# Reading a Minibinder Interface: A DUF4326 Domain-Containing Protein

The target is a DUF4326 domain-containing protein from Gammaproteobacteria.

Target sequence: MNSQDTPTILIAYPKTFLCYGKFERKLSNILSNLNQFYIAYLADDHNFIKKHLSSDQRVNDAITSSIGEEHLDRISHAIIFNDGKTFNHLIENVKLQGVKTRIIDAGITRVVNKDKGEDFDVYIGRGSDWGNPHAVGFGASPGEEQNDREEAIRKFKYDFEKGYLKKNKEDALKLKGKILGCHCKPLACHGDVISDYLNSLDDGK

Starting binder, the first working design: MKKLSKKEREKIMAKKIWKKAKEIFGLEDATKYKYRTEKEGNKILFFINALVKGKEVTILSAVPEKKILQ

A model of the two together, with the target as the first chain:
Amino acid sequence: MNSQDTPTILIAYPKTFLCYGKFERKLSNILSNLNQFYIAYLADDHNFIKKHLSSDQRVNDAITSSIGEEHLDRISHAIIFNDGKTFNHLIENVKLQGVKTRIIDAGITRVVNKDKGEDFDVYIGRGSDWGNPHAVGFGASPGEEQNDREEAIRKFKYDFEKGYLKKNKEDALKLKGKILGCHCKPLACHGDVISDYLNSLDDGK
Amino acid sequence: MKKLSKKEREKIMAKKIWKKAKEIFGLEDATKYKYRTEKEGNKILFFINALVKGKEVTILSAVPEKKILQ
């Protein structure tokens, strides 16, 4: 009854999506001709939905709630920022329920472990142009390996941010939206430095 | 003549938001809620938290400040 008169709009974005500017632009454009709406979300890891509520006058008095998947029958519309993986089941479910769905390409760069059988576009591990020059080799004990990994990643991040690496931030733009292959995931790796940078950029689309 | 403080008006508004949110999102199992507010420019942000079937639910609403002061 209430959803017939006023749309209840599910908004979902993946944790890897770090660009508020694209989030805000896409959301504002889609909602531009609505007089009243309610917002549902499953997660708001970066407070993008909270920030949107405070900045957009059209969302005054728009009641917003976190929901569980058991409440998907309460939504009439969905806006899903898609990374190609995170929301595959959600997209199937909302479409099966007849929810009017807008899927937005979030342009997410992902890092995967090539040894676990997932396809990738670009290898970024040892021996590649994207390898971490600070990675240490054989000989680390288990506790030292953890500390060495964290330190190697911090050193890589510093060099990447300062432009000291052979491949710089401009070179990295060619990786945006691609799947990067490493040997580390689910453990942290230097690929996270690259992907976090790229996923914070507004692609203008 | 009505002489309600800002704090009292915010409490009334939080109750209205809570009641409406329960209806919109099907949250009828919850019987208690907590709220807080934050001022953001010309708006008061209401944050309402409750347990619904053992899960924490957060409800947000941005209300123009002048609606609270009137």

Every structure and every change in binding described here is computed by a model; none of it has been measured.

## Around the target's D61: strand 3, the loop and helix 2

The first variant makes one change, V to D at position 63. V63 lies on the binder's third strand, where it only brushes the target's D61. Is this change beneficial, detrimental or neutral?

Result: Neutral, by prediction; the working design stays as it is. D63 makes no lasting contact with the target, and nearby P64 loses its place against the target's N60. V63 contributes little to begin with, which probably explains why so little changes.

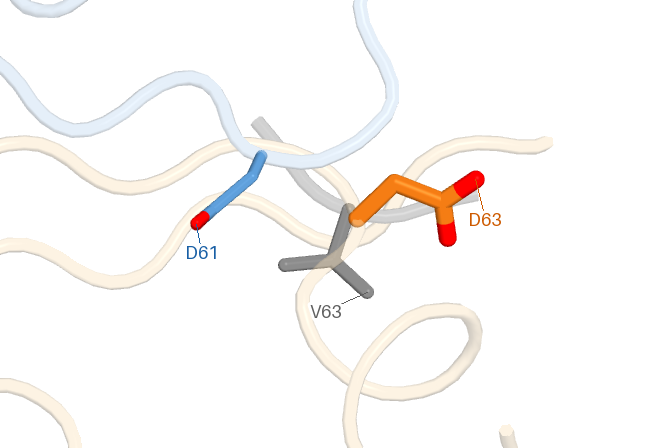
V to D at position 63, near the target's D61, with the old side chain in gray, the new one in orange and the target's residue in blue. Throughout, dashed lines are the polar contacts of just the one model drawn; only those that persist from model to model count as bonds in the text.

The next variant combines L to T at position 27, P to H at position 64 and K to A at position 67. In the working design, L27, in the loop after helix 1, skims the target's S65 and H71. P64, on strand 3, rests against N60, and K67, on helix 2, forms a salt bridge with D61. Do these changes tighten or loosen the modelled complex?

Result: They are predicted to loosen it, so the working design is kept. A67 cannot carry a charge, so the salt bridge to the target's D61 is gone. H64 has only slight contact with Q57 and N60, T27 grazes H71, and the binder's I17 comes away from I63. Losing the charge pair is a likely contributor, but the three changes cannot be separated.

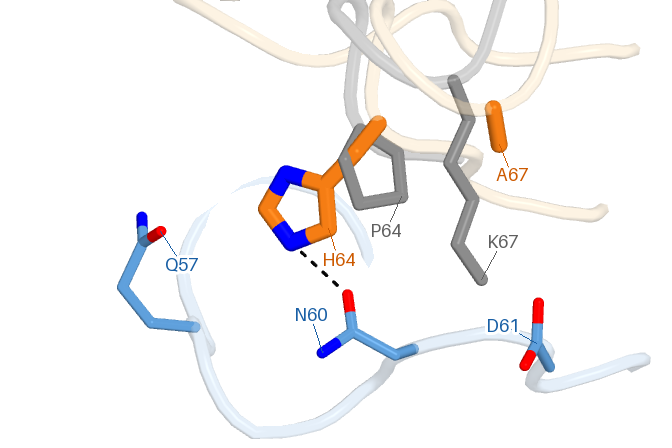
P to H at position 64 and K to A at position 67, with the target's Q57, N60 and D61.

## Along helix 1 and into the loop

Now E to I at position 23, F to L at position 25 and K to Q at position 67 go in together. On helix 1, E23 uses its backbone to hydrogen-bond the target's R74, while F25 nestles among T8, I39, A40, I63, T64 and S65. K67 pairs with D61. Does this set help or hurt binding?

Result: It hurts, and the predicted loss is large; the working design stands. I23 keeps the backbone bond to R74, but L25 loses the whole set of packing contacts and is left with a backbone hydrogen bond to H71. Q67 no longer holds D61, although the binder's K20 now forms a salt bridge there. The likeliest reason is that leucine lacks the flat aromatic ring that fills this pocket, though the other changes may share the blame.

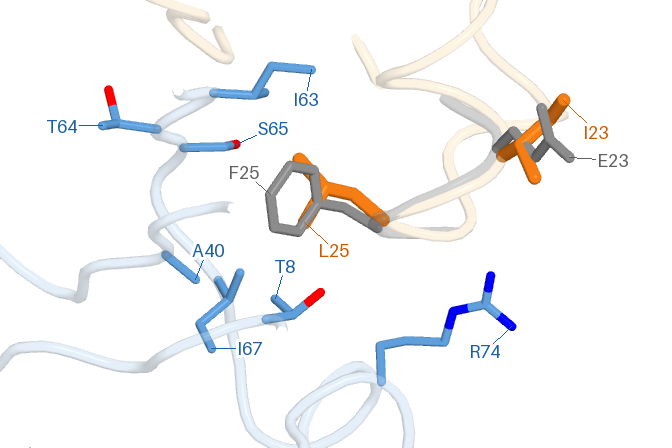
F to L at position 25 and E to I at position 23, with target residues including T8, A40, I63, S65 and R74.

Next comes a single change, A to H at position 21. A21 is a small residue on helix 1 that lightly touches the target's I63. Is the swap favourable for binding?

Result: No, it is unfavourable, with a large predicted loss, and A21 remains. H21 does gain a hydrogen bond to the target's S65 and sits against it. Around it, however, I17 and I24 both lose I63, and F25 loses I39. The bulkier ring probably disturbs its neighbours' packing, at a cost the new bond does not cover.

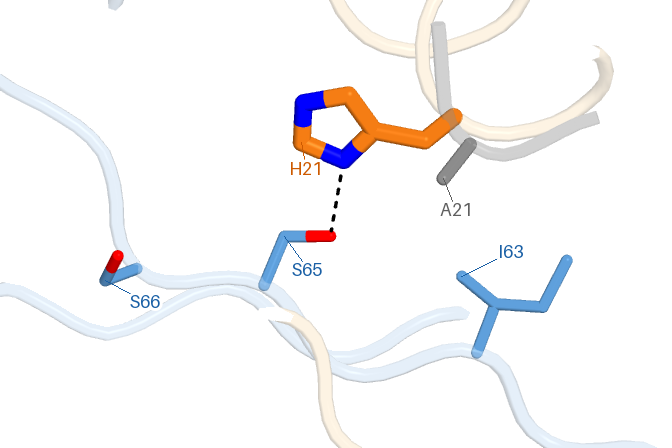
A to H at position 21, with the target's I63, S65 and S66.

Another single change follows, G to L at position 26. G26, in the loop just after helix 1, has no side chain and makes faint contact with the target's H71 and R74. How would you rate this modification?

Result: Harmful, most likely, and the predicted drop is large, so G26 stays. L26 lies against the target's R74, but E23 loses its backbone hydrogen bond to that same residue, and I17 lets go of I63. A plausible reading is that there is little room here for a side chain.

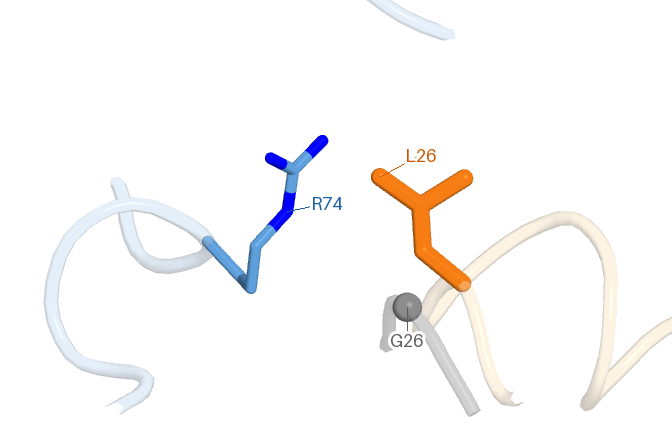
G to L at position 26, beside the target's R74.

The following variant brings A to Q at position 21, I to M at position 24 and V to Q at position 57. A21 touches the target's I63 lightly; I24, on helix 1, is tucked against Y38 and I63; V57, on strand 3, just reaches S65 and S66. What affinity change would you expect?

Result: A large predicted decrease, and none of the three is carried forward. The model settles on no dependable arrangement for this variant, so there are no new contacts to interpret. Two of the changes put a polar side chain where a nonpolar one was, which may contribute, but nothing here isolates a cause.

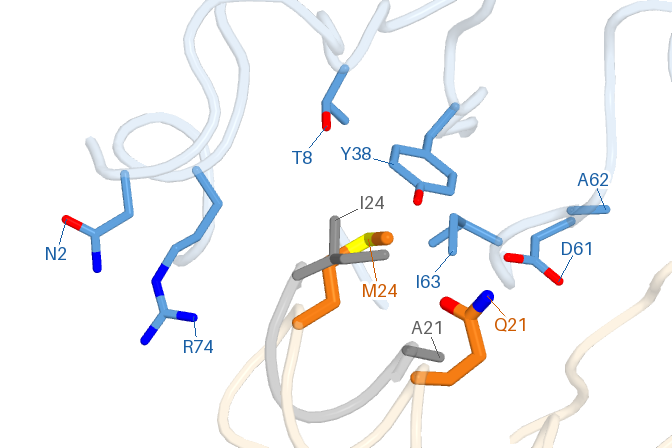
I to M at position 24 and A to Q at position 21, with target residues including Y38, I63 and R74.

## Across the strands and the loop

This variant carries K to E at position 43, K to P at position 55 and S to W at position 61. K43, on strand 2, is busy: its side chain hydrogen-bonds the backbone of the target's L53, S54 and D56, bonds to N60 and rests on S54. On strand 3, K55 is barely within reach of E70, and S61 skims D61, A62 and I63. Beneficial, detrimental or neutral?

Result: Detrimental, with a large predicted loss; the working design is unchanged. No reliable placement emerges, so the contacts cannot explain the result. Reversing the charge at position 43, close to the target's D56, is a reasonable suspect, but proline and tryptophan arrive at the same time.

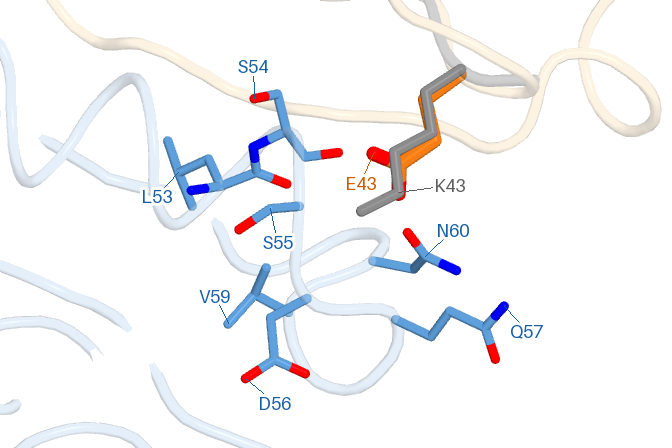
K to E at position 43, laid onto the earlier design's pose, with target residues including L53, S54, D56 and N60.

Here F to H at position 25, G to Y at position 26 and I to H at position 59 are tried at once. F25 fills its pocket between the target's T8, I39, A40, I63, T64 and S65, G26 hovers near H71 and R74, and I59, on strand 3, lightly meets I63, T64 and S65. Is the complex tighter or looser?

Result: Much looser, the model predicts, and the working design is retained. Again the binder has no trustworthy position on the target. Histidine is aromatic but more polar than phenylalanine, which may suit the pocket poorly; the share of each change remains unknown.

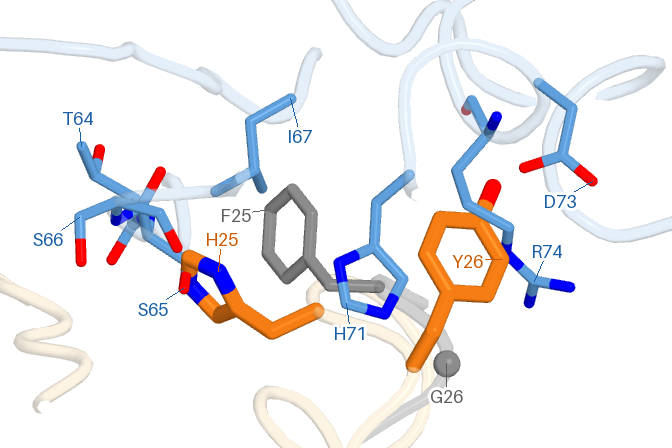
F to H at position 25 and G to Y at position 26, laid onto the earlier design's pose, with target residues including S65, H71 and R74.

G to Y at position 26 appears again, now with V to R at position 63 and P to N at position 64. G26 has its faint contact with the target's H71 and R74, V63 brushes D61, and P64 sits against N60. Helpful or harmful?

Result: Harmful, with a large predicted loss, so all three original residues remain. The model cannot place this variant with confidence either. A bulky tyrosine in place of glycine is consistent with the trouble leucine meets at position 26, but the contacts do not settle the matter.

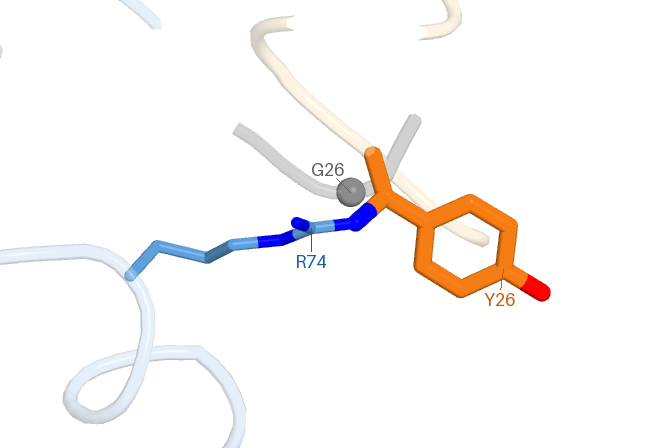
G to Y at position 26, beside the target's R74.

The next set is E to P at position 23, E to K at position 40 and K to E at position 55. E23 offers its backbone bond to the target's R74; E40, on strand 1, lies against S54; K55 comes only marginally near E70. Would you call this set favourable?

Result: Unfavourable, by prediction, and the working design holds. P23 still makes the backbone bond to R74, but K40 merely grazes S54 and E55 finds no stable partner. Elsewhere I24 loses I63, F25 loses T8, and E38 loses its salt bridge with K50. Placing a positive charge at position 40, near the target's own K50, may be part of the cause, though three changes are mixed here.

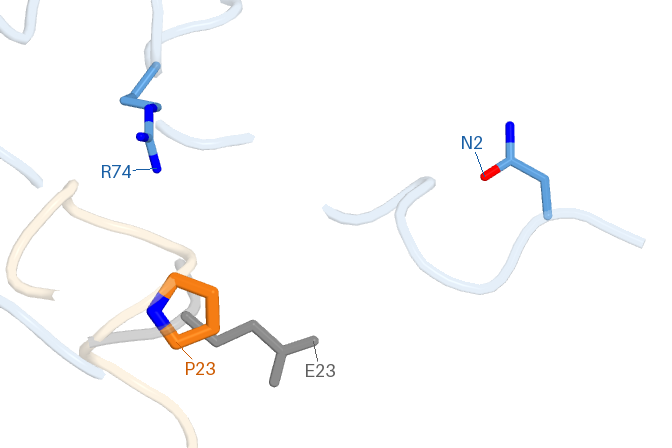
E to P at position 23, with the target's N2 and R74.

## Helix 1 and strand 1

A single change now, I to E at position 24. I24 is the helix 1 residue held against the target's Y38 and I63. How does glutamate rate in its place?

Result: Harmful, most likely, so I24 is kept. E24 still rests on the target's Y38 but gives up I63. Some contacts appear elsewhere, including F25 on Y38 and I59 on S65, without making up the difference. A charged side chain is probably a poor match for a nonpolar isoleucine.

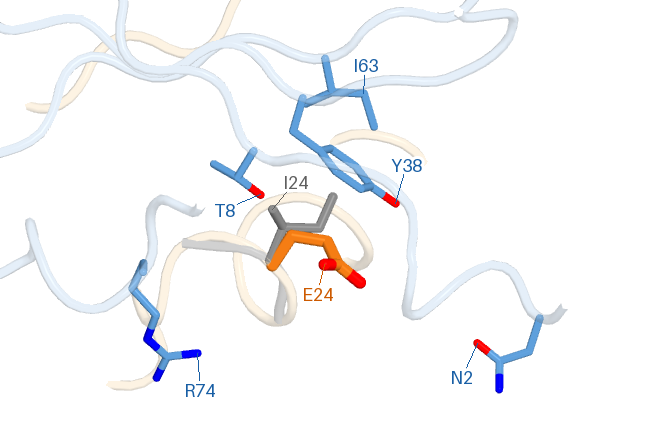
I to E at position 24, with target residues including T8, Y38, I63 and R74.

Another single change is E to H at position 40. On strand 1, E40 leans on the target's S54, with K50 not far away. What is the expected effect on affinity?

Result: An increase, by prediction. H40 is carried forward and becomes part of the working design. It keeps the contact with S54, and L45 now reaches K50 instead of S54. Yet I17 loses I63, and K43 drops one bond to the backbone of S54, so the contact list alone does not explain the gain. A largely uncharged, polar ring may simply suit this spot better than a full charge.

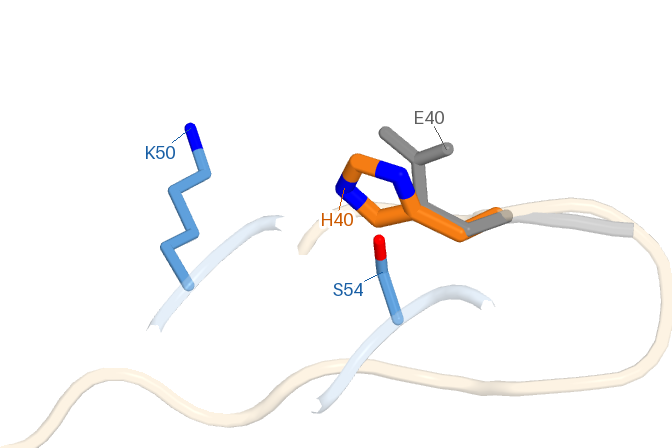
E to H at position 40, with the target's K50 and S54.

## The sheet and helix 1 together

With H40 in place, the next variant makes K to R at position 43. K43 currently hydrogen-bonds the backbone of the target's L53 and D56, bonds to N60 and rests on S54. Beneficial, detrimental or neutral?

Result: Neutral, the model predicts, and K43 stays for now. R43 keeps all the hydrogen bonds but loses the packing on S54, while I17 regains I63 and K20 meets Y38. Both side chains are long and positively charged, which probably explains the close match.

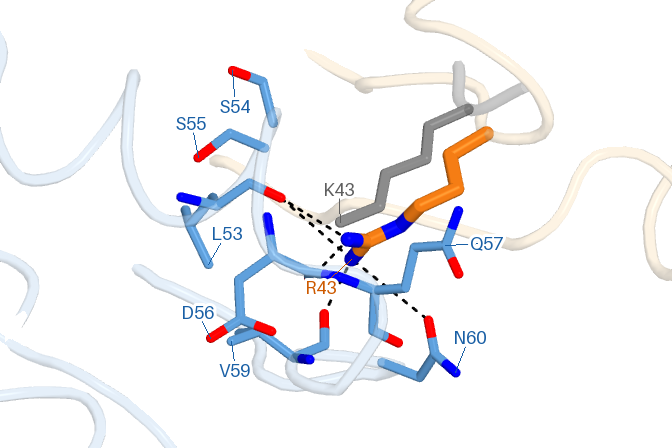
K to R at position 43, with target residues including L53, S54, D56 and N60.

Three changes come next: E to N at position 38, K to R at position 55 and I to L at position 59. E38, on strand 1, forms a salt bridge with the target's K50, K55 is loosely near E70, and I59 sits on S65. Does the modelled complex tighten or loosen?

Result: It loosens, with a large predicted loss, and the working design is untouched. The model gives no firm placement, so the cause stays open. Asparagine cannot form the salt bridge to K50, which may matter, but no variant tests that alone.

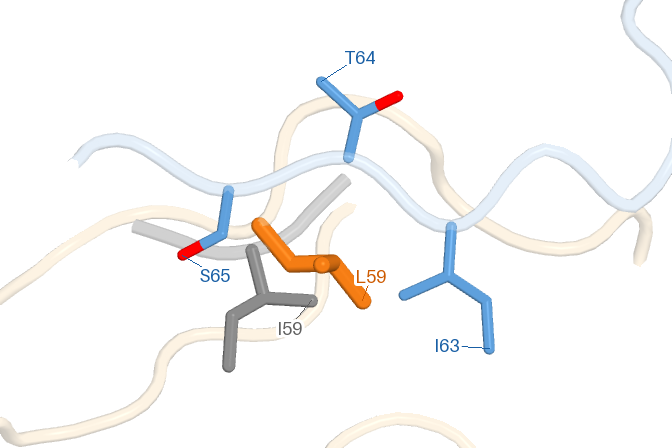
I to L at position 59, laid onto the earlier design's pose, with the target's I63, T64 and S65.

I to M at position 24 returns, this time alone. In the working design I24 touches the target's Y38 and I63, and its backbone hydrogen-bonds R74. Does methionine help or hurt?

Result: It hurts, and the predicted loss is large; I24 remains. M24 keeps Y38 but loses both I63 and the bond to R74. F25 also gives up I63 and T64, and K43 leaves S54. Methionine is nonpolar too, so polarity is not the issue; its longer, more flexible shape may fit less well.

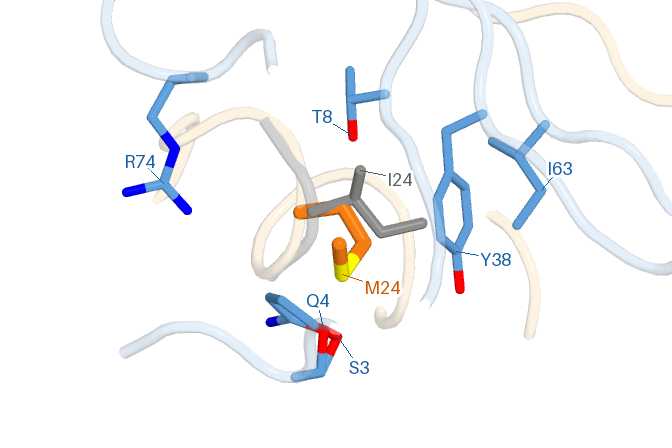
I to M at position 24, with target residues including T8, Y38, I63 and R74.

The following variant changes three neighbours on helix 1: E to L at position 23, I to L at position 24 and F to Y at position 25. E23 and I24 both hydrogen-bond the target's R74 through their backbones, I24 also packs against Y38 and I63, and F25 occupies its pocket of T8, I39, A40, I63, T64 and S65. Is this a favourable trade?

Result: No, it is unfavourable, with a large predicted loss, and the helix keeps its residues. Y25 gains hydrogen bonds to the backbone of the target's I39 and I63, and L24 still packs on Y38 and I63, but both backbone bonds to R74 vanish. Tyrosine's added polar group may sit badly in a mostly nonpolar pocket, although its effect is not isolated.

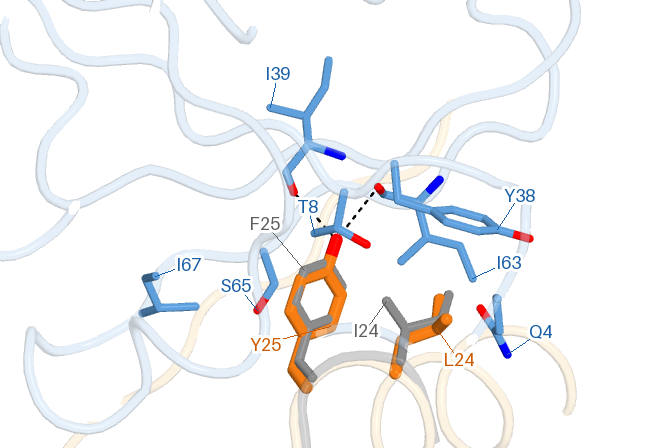
F to Y at position 25 and I to L at position 24, with target residues including T8, Y38, I39, I63 and S65.

K to R at position 43 comes back, joined by T to D at position 58 and L to S at position 60. K43 has the bonds described above. On strand 3, T58 makes two backbone hydrogen bonds to the target's S66, and L60 pairs with T64 through its backbone while packing on L53 and T64. How would you rate the set?

Result: Beneficial, most likely, and all three changes join H40 in the working design. R43 now bonds the backbone of L53, S54, D56 and V59, and also engages Q57. D58 and S60 keep their backbone bonds, while L60's packing is lost. F25 gains Y38 and I67, but E38 loses K50 and H40 loses S54. Arginine's extra bonds may help, yet R43 alone is neutral in the earlier test, so the credit belongs to the set.

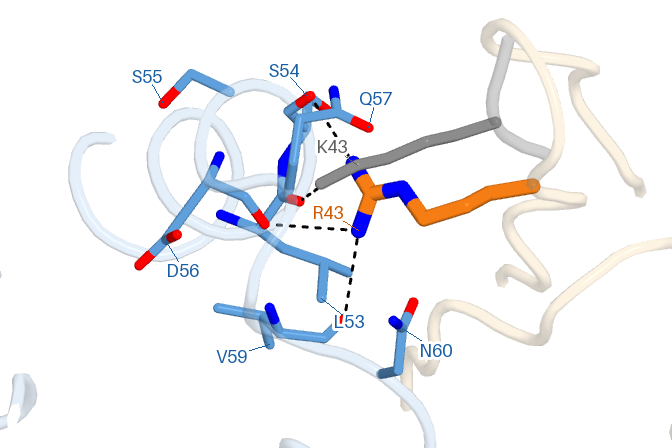
K to R at position 43, with target residues including L53, S54, D56, Q57 and V59.

This last working design is the best overall, predicted to bind better than the start, with H40, R43, D58 and S60 as its four differences.

Final design: MKKLSKKEREKIMAKKIWKKAKEIFGLEDATKYKYRTEKHGNRILFFINALVKGKEVDISSAVPEKKILQ

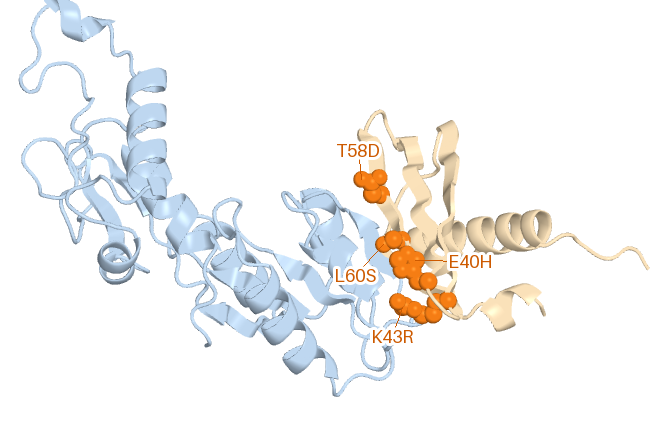
The whole final complex, with the target in pale blue, the binder in pale orange and the side chains that differ from the start as orange spheres.

## What this target wants from a binder

The predictions favor a nonpolar helix face against the target's Y38 and I63. Position 24 wants isoleucine: glutamate and methionine each lose ground alone. Position 25 appears to want phenylalanine, both aromatic and nonpolar; leucine, histidine and tyrosine all accompany large losses, though always with other changes. Positions 21 and 26 favor staying small, since a larger side chain is costly at each even by itself.

On the sheet, position 43 favors a long, positively charged side chain that can reach the backbone around the target's L53 to V59. Lysine and arginine are interchangeable there when tested alone, and glutamate appears only in a failing set. Position 40 favors histidine over glutamate. Strand 3 keeps its backbone pairing with the target's D61, T64 and S66, and within the final set it tolerates aspartate at 58 and serine at 60.

Keeping K67 opposite the target's D61 is sensible but less certain, because its losses come only in mixed variants. Position 63 seems forgiving, at least to aspartate. Above all, the predictions advise against trading a well-packed side chain for a new hydrogen bond: at position 21, that exchange costs far more than it returns.